Minibinder design review: small ribosomal subunit protein uS5

The target is small ribosomal subunit protein uS5 from Candidatus Tremblaya phenacola.

Target sequence: MDFSFNHSYIITINPYTKMHKSLELVFERLITINRVTKVVKGGRILSFTALVVVGDGCGSLGVGKGKSREASLAVQKAVNNAKRNIIKVSVLGNTITHKVVGKCGAAVVILVPSKKGRGVIASNHVRSVFSVVGINHVVAKCHGSNNPFNVIPAVLDGLMKLNNLNYIYRKRGVSPFKSQ

Starting binder sequence: HIIREIIKYLEKILEFLYFILRMLVMYNFKNPDGEDYDEVYDIAKITKKYIKYVEYILDILYKLLQ

Predicted structure:
Amino acid sequence: MDFSFNHSYIITINPYTKMHKSLELVFERLITINRVTKVVKGGRILSFTALVVVGDGCGSLGVGKGKSREASLAVQKAVNNAKRNIIKVSVLGNTITHKVVGKCGAAVVILVPSKKGRGVIASNHVRSVFSVVGINHVVAKCHGSNNPFNVIPAVLDGLMKLNNLNYIYRKRGVSPFKSQ
Amino acid sequence: HIIREIIKYLEKILEFLYFILRMLVMYNFKNPDGEDYDEVYDIAKITKKYIKYVEYILDILYKLLQ
Repeated sequence: MDFSFNHSYIITINPYTKMHKSLELVFERLITINRVTKVVKGGRILSFTALVVVGDGCGSLGVGKGKSREASLAVQKAVNNAKRNIIKVSVLGNTITHKVVGKCGAAVVILVPSKKGRGVIASNHVRSVFSVVGINHVVAKCHGSNNPFNVIPAVLDGLMKLNNLNYIYRKRGVSPFKSQ
Repeated sequence: HIIREIIKYLEKILEFLYFILRMLVMYNFKNPDGEDYDEVYDIAKITKKYIKYVEYILDILYKLLQ
């Protein structure tokens, strides 16, 4: 017997999400932290930039970055930014409905639906995005920049393009899946 | 017939609203410490609200076609 009943206290979530929303059983993934040095007249300024993704496993996704002179504060800022920018992605059957292209800076990410049983074919950073969203069948091909600070928002850009088209096709009774 | 034309216009408006929301979200991601962050966030909230209104109207119009 677990003498602290820790799983019964899961609803007593960390204090950062407690006052925000009742559905704040949010998956949070730190994608990367980069150390950035800027040389100024008085010496060097050391900064950390953090990239975080958040999601609920049910189609909600937030992407955020934060910058601070302390790594822990940069992560906290990135989490707060991601939580303020949560977007609902139209996900059907744990996959995407059709091919989309997302862009951010020099990064171009092509998202293609995958057949059942193939899983997620993507780099580790991009796979984390699909994990927090709850997409289990997708292929993501990255072109141009491989910088996660451009690749991850490019994935978000592509996923957001699904929302409008899926709504309209569902209402018209037309399948949003292009090729099947 | 006339209802279907209204639906087509509203769907174009919805597409534009989703485009605006995408641009606002990307802007605030790129500028997390920007002086205009709260203004862009508020505009994004308004855009989400209008999307809900347009989708609600479309739901009613599609029910009328059934």

All structures and binding outcomes described here were predicted by computation, and none was measured in an experiment.

1. K30L+E55Y was made on the starting binder. Lys30, in the binder's first helix, only grazed target Lys65 and Cys104, while Glu55, in the second helix, lay against target Tyr167 and hydrogen-bonded to it through the backbone. The design was expected to bind about as well as the start, and neither mutation was kept. Leu30 still brushed Lys65. Tyr55 rested on target Asn14 and Tyr167 and hydrogen-bonded to the backbone of Asn163, and binder Pro32 reached target Asn81. The new contacts may simply have made up for those given away.

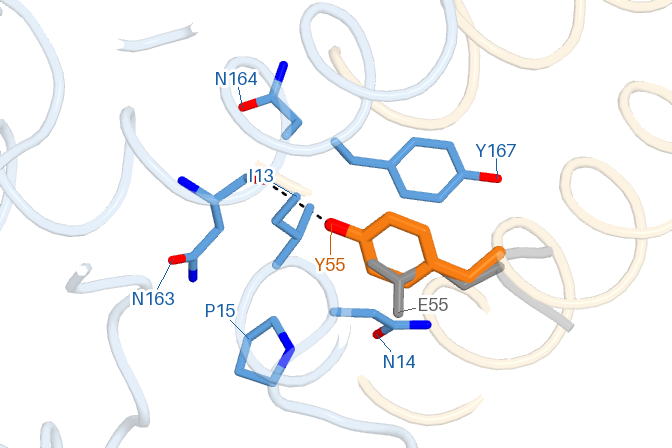
E55Y near target Asn14, Asn163 and Tyr167, with the old side chain in gray, the new one in orange and target residues in blue. Each close-up shows one of several predicted models, with close polar atoms joined by dashes; the text follows the consensus of the predictions, so the two can differ.

2. K30R+Y62F again altered Lys30, along with second-helix Tyr62, which lay against target Lys171 and Arg172. Predicted binding was essentially unchanged, so the start remained the best design so far. Arg30 skimmed target Lys65, and Phe62 kept the tyrosine's partners. In this pose the ring apparently did the work at position 62, with little need for the hydroxyl.

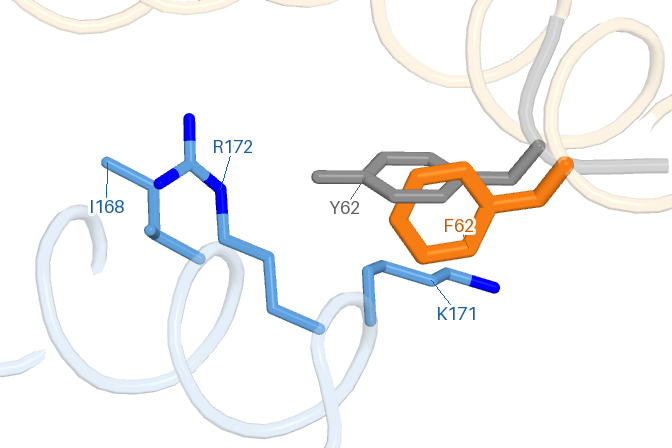
Y62F beside target Ile168, Lys171 and Arg172.

3. L14S+D59S shortened two binder side chains. Leu14, in the first helix, sat against target Tyr167, and Asp59, in the second, hydrogen-bonded to that tyrosine and formed a salt bridge with target Lys171. The result was expected to be neither a stronger nor a weaker binder, and it was set aside. Neither serine held a lasting contact with the target, although binder Pro32 again met Asn81. The lost interactions probably contributed little, as is often true of exposed polar pairs that compete with water.

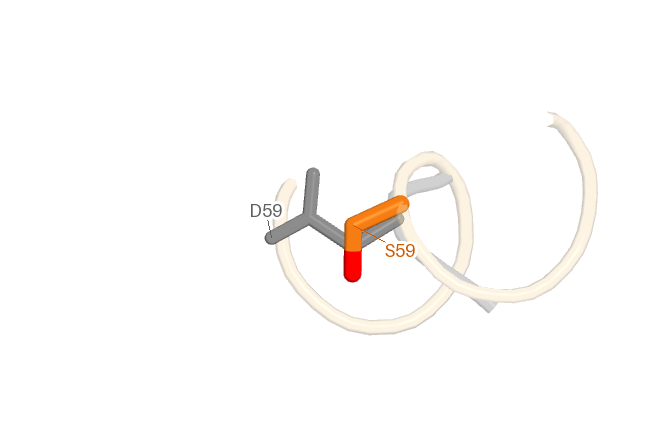
D59S, with the old binder laid onto the new pose and no target residue near enough to show.

4. H1S+Y50R changed the binder's N-terminal histidine and a tyrosine in its second helix, neither of which had a persistent contact with the target. This design was expected to be a stronger binder and became the best design so far. Ser1 and Arg50 also stayed clear of the target, so the contacts did not explain the gain. An effect on the binder's own fold or surface charge was possible, but the two mutations were not tested separately.

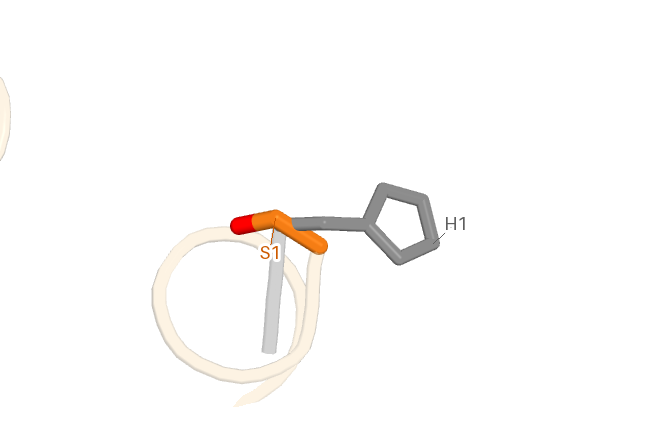
H1S, with no target residue within drawing distance.

5. Y18T+F29E was made on design 4 and replaced two aromatic residues of the binder's first helix. Tyr18 lay on target Asn163 and Asn164, and Phe29 covered a patch formed by target Leu51, Val63, Gly64, Lys65 and Pro153. A far weaker binder was expected, and the pair was dropped. No reliable pose emerged from which to read new contacts. Placing a charged glutamate on a mostly nonpolar patch was a likely cause, since it would lose both the ring's packing and its own hydration, though Thr18 may have contributed.

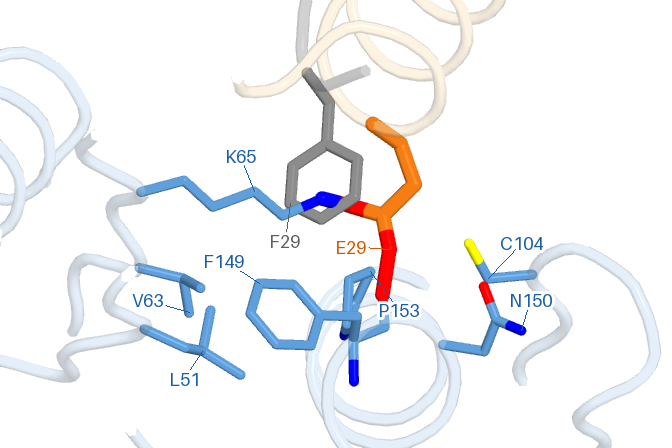
F29E among target Leu51, Val63, Lys65, Phe149 and Pro153.

6. E11W+N28L put hydrophobic residues at two polar positions in the first helix. Binder Glu11 rested on target Ile168 and formed a salt bridge with Arg172, while binder Asn28 made only glancing contact with target Asn85. The design was expected to be a much weaker binder than design 4, which stayed in place. The complex could not be modelled with confidence. Tryptophan removed a charge pair and may have been too bulky for the site, but its effect could not be separated from that of Leu28.

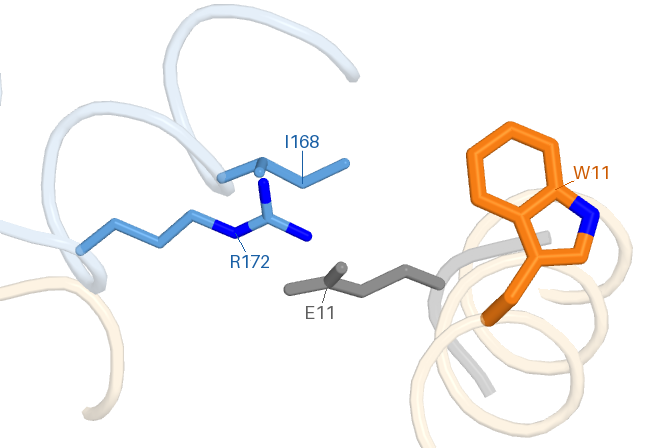
E11W beside target Ile168 and Arg172, with the variant laid onto the earlier design's pose.

7. E11P+R22P changed Glu11 again, together with Arg22 of the same helix. The arginine formed a salt bridge with target Asp157 and lay along Met160 and Lys161, close to the latter's like charge. The prediction was for a weaker binder, and both mutations were discarded. The pose moved, leaving Pro11 just within reach of target Leu165 and Pro22 against Met160, which binder Met26 now also touched. Both salt bridges were gone, and because proline cannot donate a backbone hydrogen bond, the helix itself was probably disturbed.

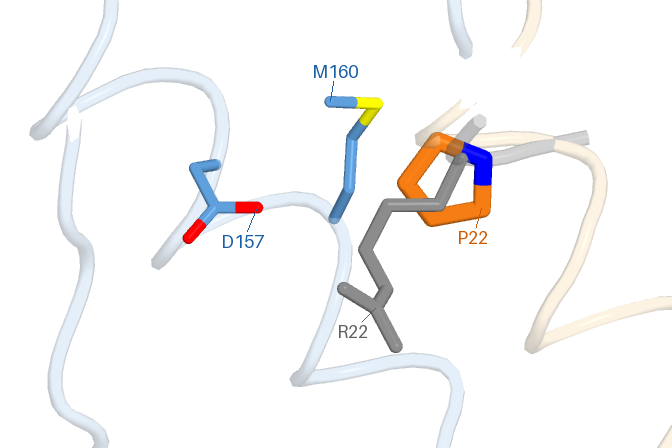
R22P near target Asp157 and Met160, with the old binder laid onto the new pose.

8. V40I+I43E altered two second-helix residues that had no regular contact with the target. Expected binding stayed level with design 4, and the mutations were not carried forward. Ile40 and Glu43 made no lasting target contacts either. Binder Tyr41 lost its packing against target Arg84 with no evident cost, which suggested that this contact was dispensable.

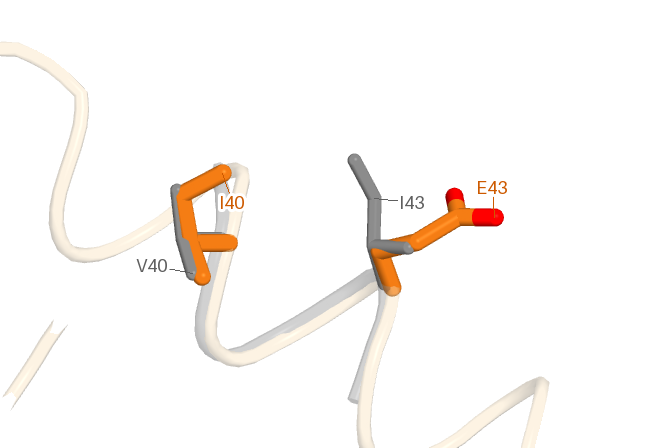
V40I+I43E, with no target residue near enough to appear.

9. E15Q+F16Y changed neighbors in the first helix. Binder Glu15 barely reached target Asn164, and Phe16 had no stable partner on the target. The pair gave what was expected to be a stronger binder, which replaced design 4 as the best design so far. Gln15 settled against target Asn164 and Ile168, while Tyr16 remained out of contact. A neutral amide is easier to shield from water than a carboxylate, which may have allowed the closer approach, although an indirect contribution from Tyr16 could not be excluded.

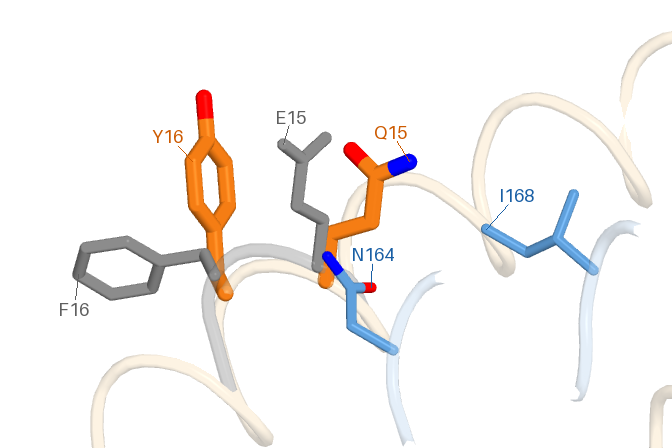
E15Q+F16Y, shown with target Asn164 and Ile168.

10. Y18K was made on design 9, replacing the binder ring that lay on target Asn163 and Asn164. Lysine was expected to make it a stronger binder, and this became the best design so far. Lys18 hydrogen-bonded to the backbone of target Leu162, and the pose shifted. Binder Arg4, Ile7 and Lys8 came to rest on Pro176, near the target's C-terminus, while binder Leu14 left Tyr167 and Gln15 left Asn164 and Ile168. The long, flexible lysine could reach a backbone carbonyl, and the gain probably came from that bond together with the new seating of the helix.

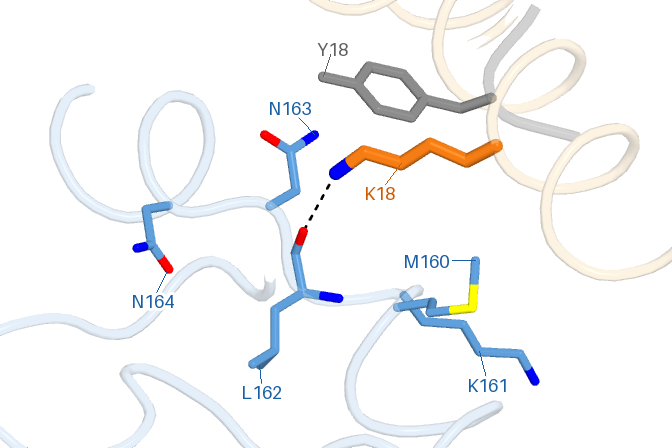
Y18K beside the target stretch from Met160 to Asn164, including Leu162.

11. Y53D, made on design 10, replaced a second-helix tyrosine that had no consistent target contact. The design was expected to be a weaker binder and was not kept. Asp53 did not engage the target either, yet binder Glu11 lost its hydrogen bond to target Asn163 and its packing on Asn166, and binder Lys48 came away from target Ile87. The effect appeared indirect. Aspartate is a poor helix former, and losing the ring may have loosened the binder's own structure.

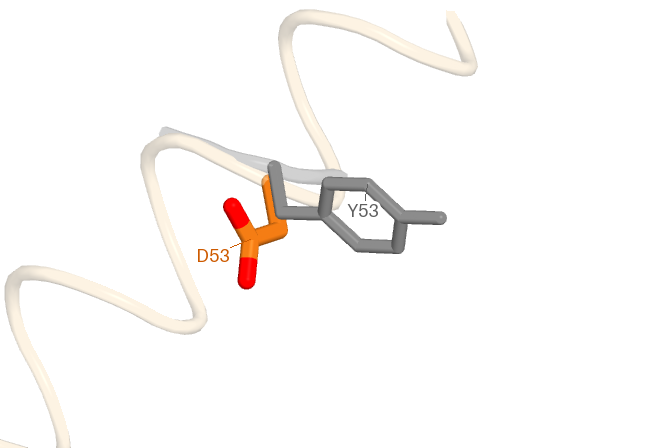
Y53D, with no target residue in drawing range.

12. I7F enlarged the first-helix residue that sat on target Pro176. By prediction this was a far weaker binder than design 10, and it was rejected. Phe7 found no lasting contact and the pose changed, with binder Arg4 and Lys8 also leaving Pro176 and Glu11 losing its hydrogen bond to target Asn163. Binder Tyr41 returned to target Arg84, which did not compensate. The site seemed to depend on shape as well as hydrophobicity, accepting the branched isoleucine but not a larger, rigid ring.

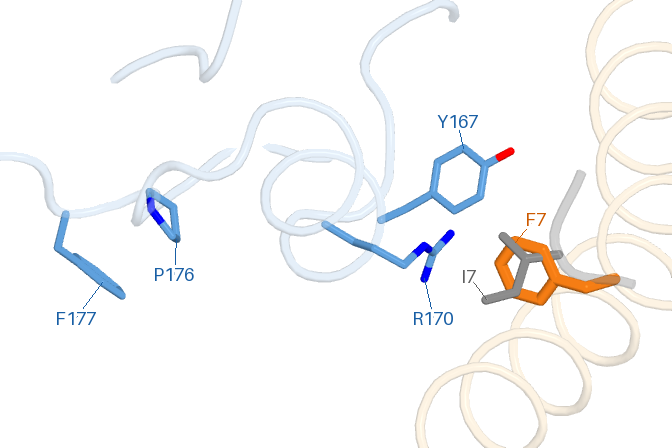
I7F near target Tyr167, Arg170, Pro176 and Phe177.

13. L14K+A44Q changed one residue in each binder helix. Leu14 by now only brushed target Asn163, and Ala44 had no steady target partner. A weaker binder was expected, so design 10 stood. Gln44 gained a hydrogen bond to target Asn85 and binder Tyr41 met Arg84, but Lys14 held no contact, and the binder moved so that Arg4, Ile7 and Lys8 all left target Pro176. That exchange probably accounted for the loss, though either mutation could have driven it. Serine had been tolerated at position 14 in the earlier pose, so leucine was not shown to be essential.

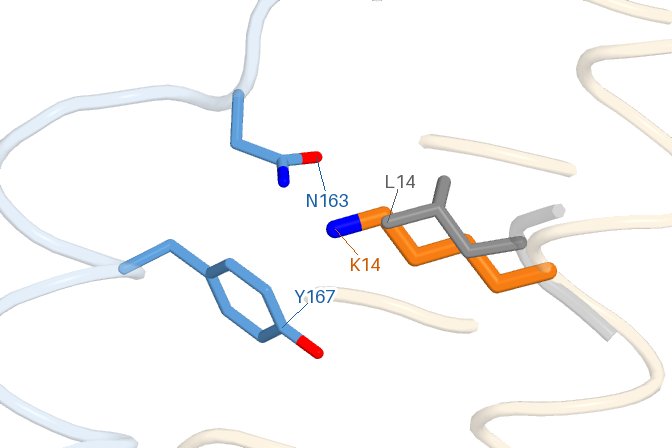
L14K near target Asn163 and Tyr167.

14. K18Y+Q66N restored the original tyrosine in place of the lysine bonded to target Leu162, and shortened the binder's C-terminal glutamine, which lay on target Val174. This combination was expected to be a weaker binder and was abandoned. Asn66 lost hold of Val174, and Tyr18 went back to target Asn163 and Asn164. Older contacts returned, including binder Glu11 with Arg172, Leu14 with Tyr167 and Gln15 with Asn164, while the packing on Pro176 vanished. The reversal supported the view from design 10 that residue 18 steered the pose, although Asn66 may have added to the cost.

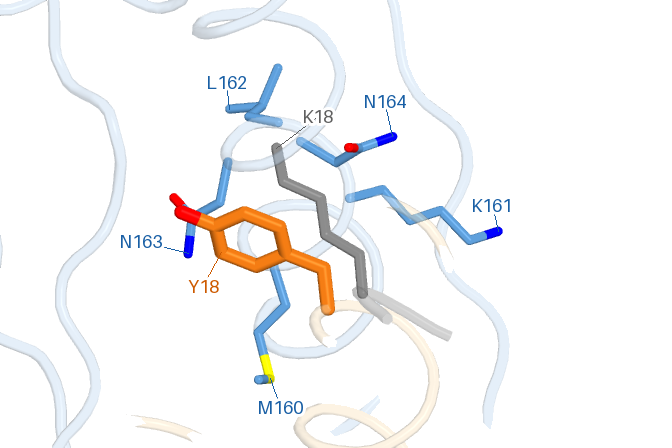
K18Y alongside target Met160, Lys161, Leu162, Asn163 and Asn164.

15. V25T exchanged a methyl group for a hydroxyl in the first helix. Binder Val25 nestled against target Ile87 and Met160, and its backbone hydrogen-bonded to target Asn85. The threonine design was expected to be a weaker binder, leaving design 10 in place. Thr25 kept only Met160. In the altered pose, binder Leu14 met target Tyr167 and Lys18 bonded to the backbone of Asn163, but the contacts with Pro176 were lost. As the two side chains are nearly the same shape, the likely problem was polarity in a hydrophobic site.

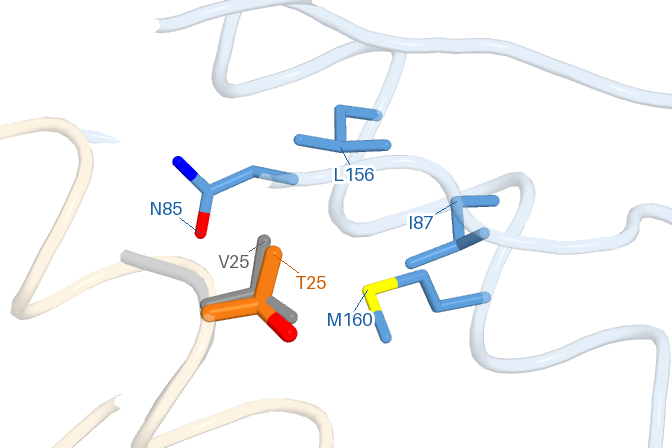
V25T among target Asn85, Ile87, Leu156 and Met160.

16. L65M changed the leucine at the end of the binder's second helix, which packed against target Val174. Methionine was expected to give a weaker binder, and it was not adopted. Met65 held no steady target contact. Binder Tyr62 gained target Leu165 and Lys63 gained Tyr169, but Ile7 and Lys8 slipped off Pro176 and Glu11 lost its hydrogen bond to Asn163. The branched leucine may have held the target's tail in place better than the more flexible methionine could.

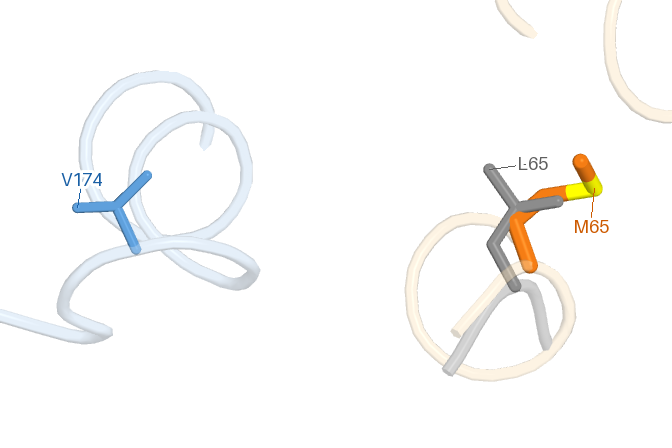
L65M next to target Val174.

The best design overall was design 10, which carried H1S+E15Q+F16Y+Y18K+Y50R. It was expected to be a far stronger binder than the start, and its interface was modelled with confidence.

Final binder sequence: SIIREIIKYLEKILQYLKFILRMLVMYNFKNPDGEDYDEVYDIAKITKKRIKYVEYILDILYKLLQ

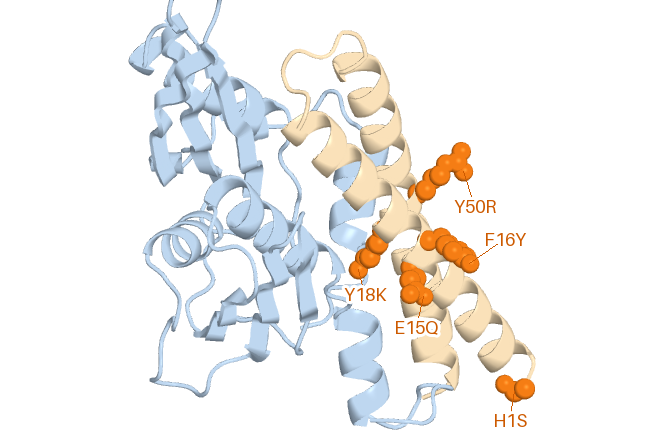
The whole final complex, with the target in pale blue, the binder in pale orange and the side chains that differ from the start as orange spheres.

The predictions favored a nonpolar face on the binder's first helix: Phe29 on the target patch around Leu51, Val63 and Pro153, Met26 against Pro153 and Leu156, Val25 against Ile87 and Met160, and Leu21 on Met160. Polar side chains bordered it, with binder Arg22 paired to target Asp157, Asp38 paired to Arg84, and Tyr37 hydrogen-bonded to Asn81. Of these positions, only 25 was mutated alone, so the case for the others rested on contacts or paired mutations.

The favored pose also engaged the target's C-terminal region. It used lysine at binder position 18 to reach the Leu162 backbone, Glu11 to hydrogen-bond to Asn163 and Asn166, and branched aliphatic residues at 7 and 65 to meet Pro176 and Val174. Binder Arg4 and Lys8 added packing on Pro176, while Asp59 and Tyr62 met target Tyr169. The predictions argued against a polar residue at 25, a bulky ring at 7, methionine at 65 and aspartate at 53. With less certainty, they also disfavored a charge at 29, tryptophan at 11 and proline within the first helix. New contacts elsewhere did not make up for losing Pro176, and even residues away from the interface could change predicted binding.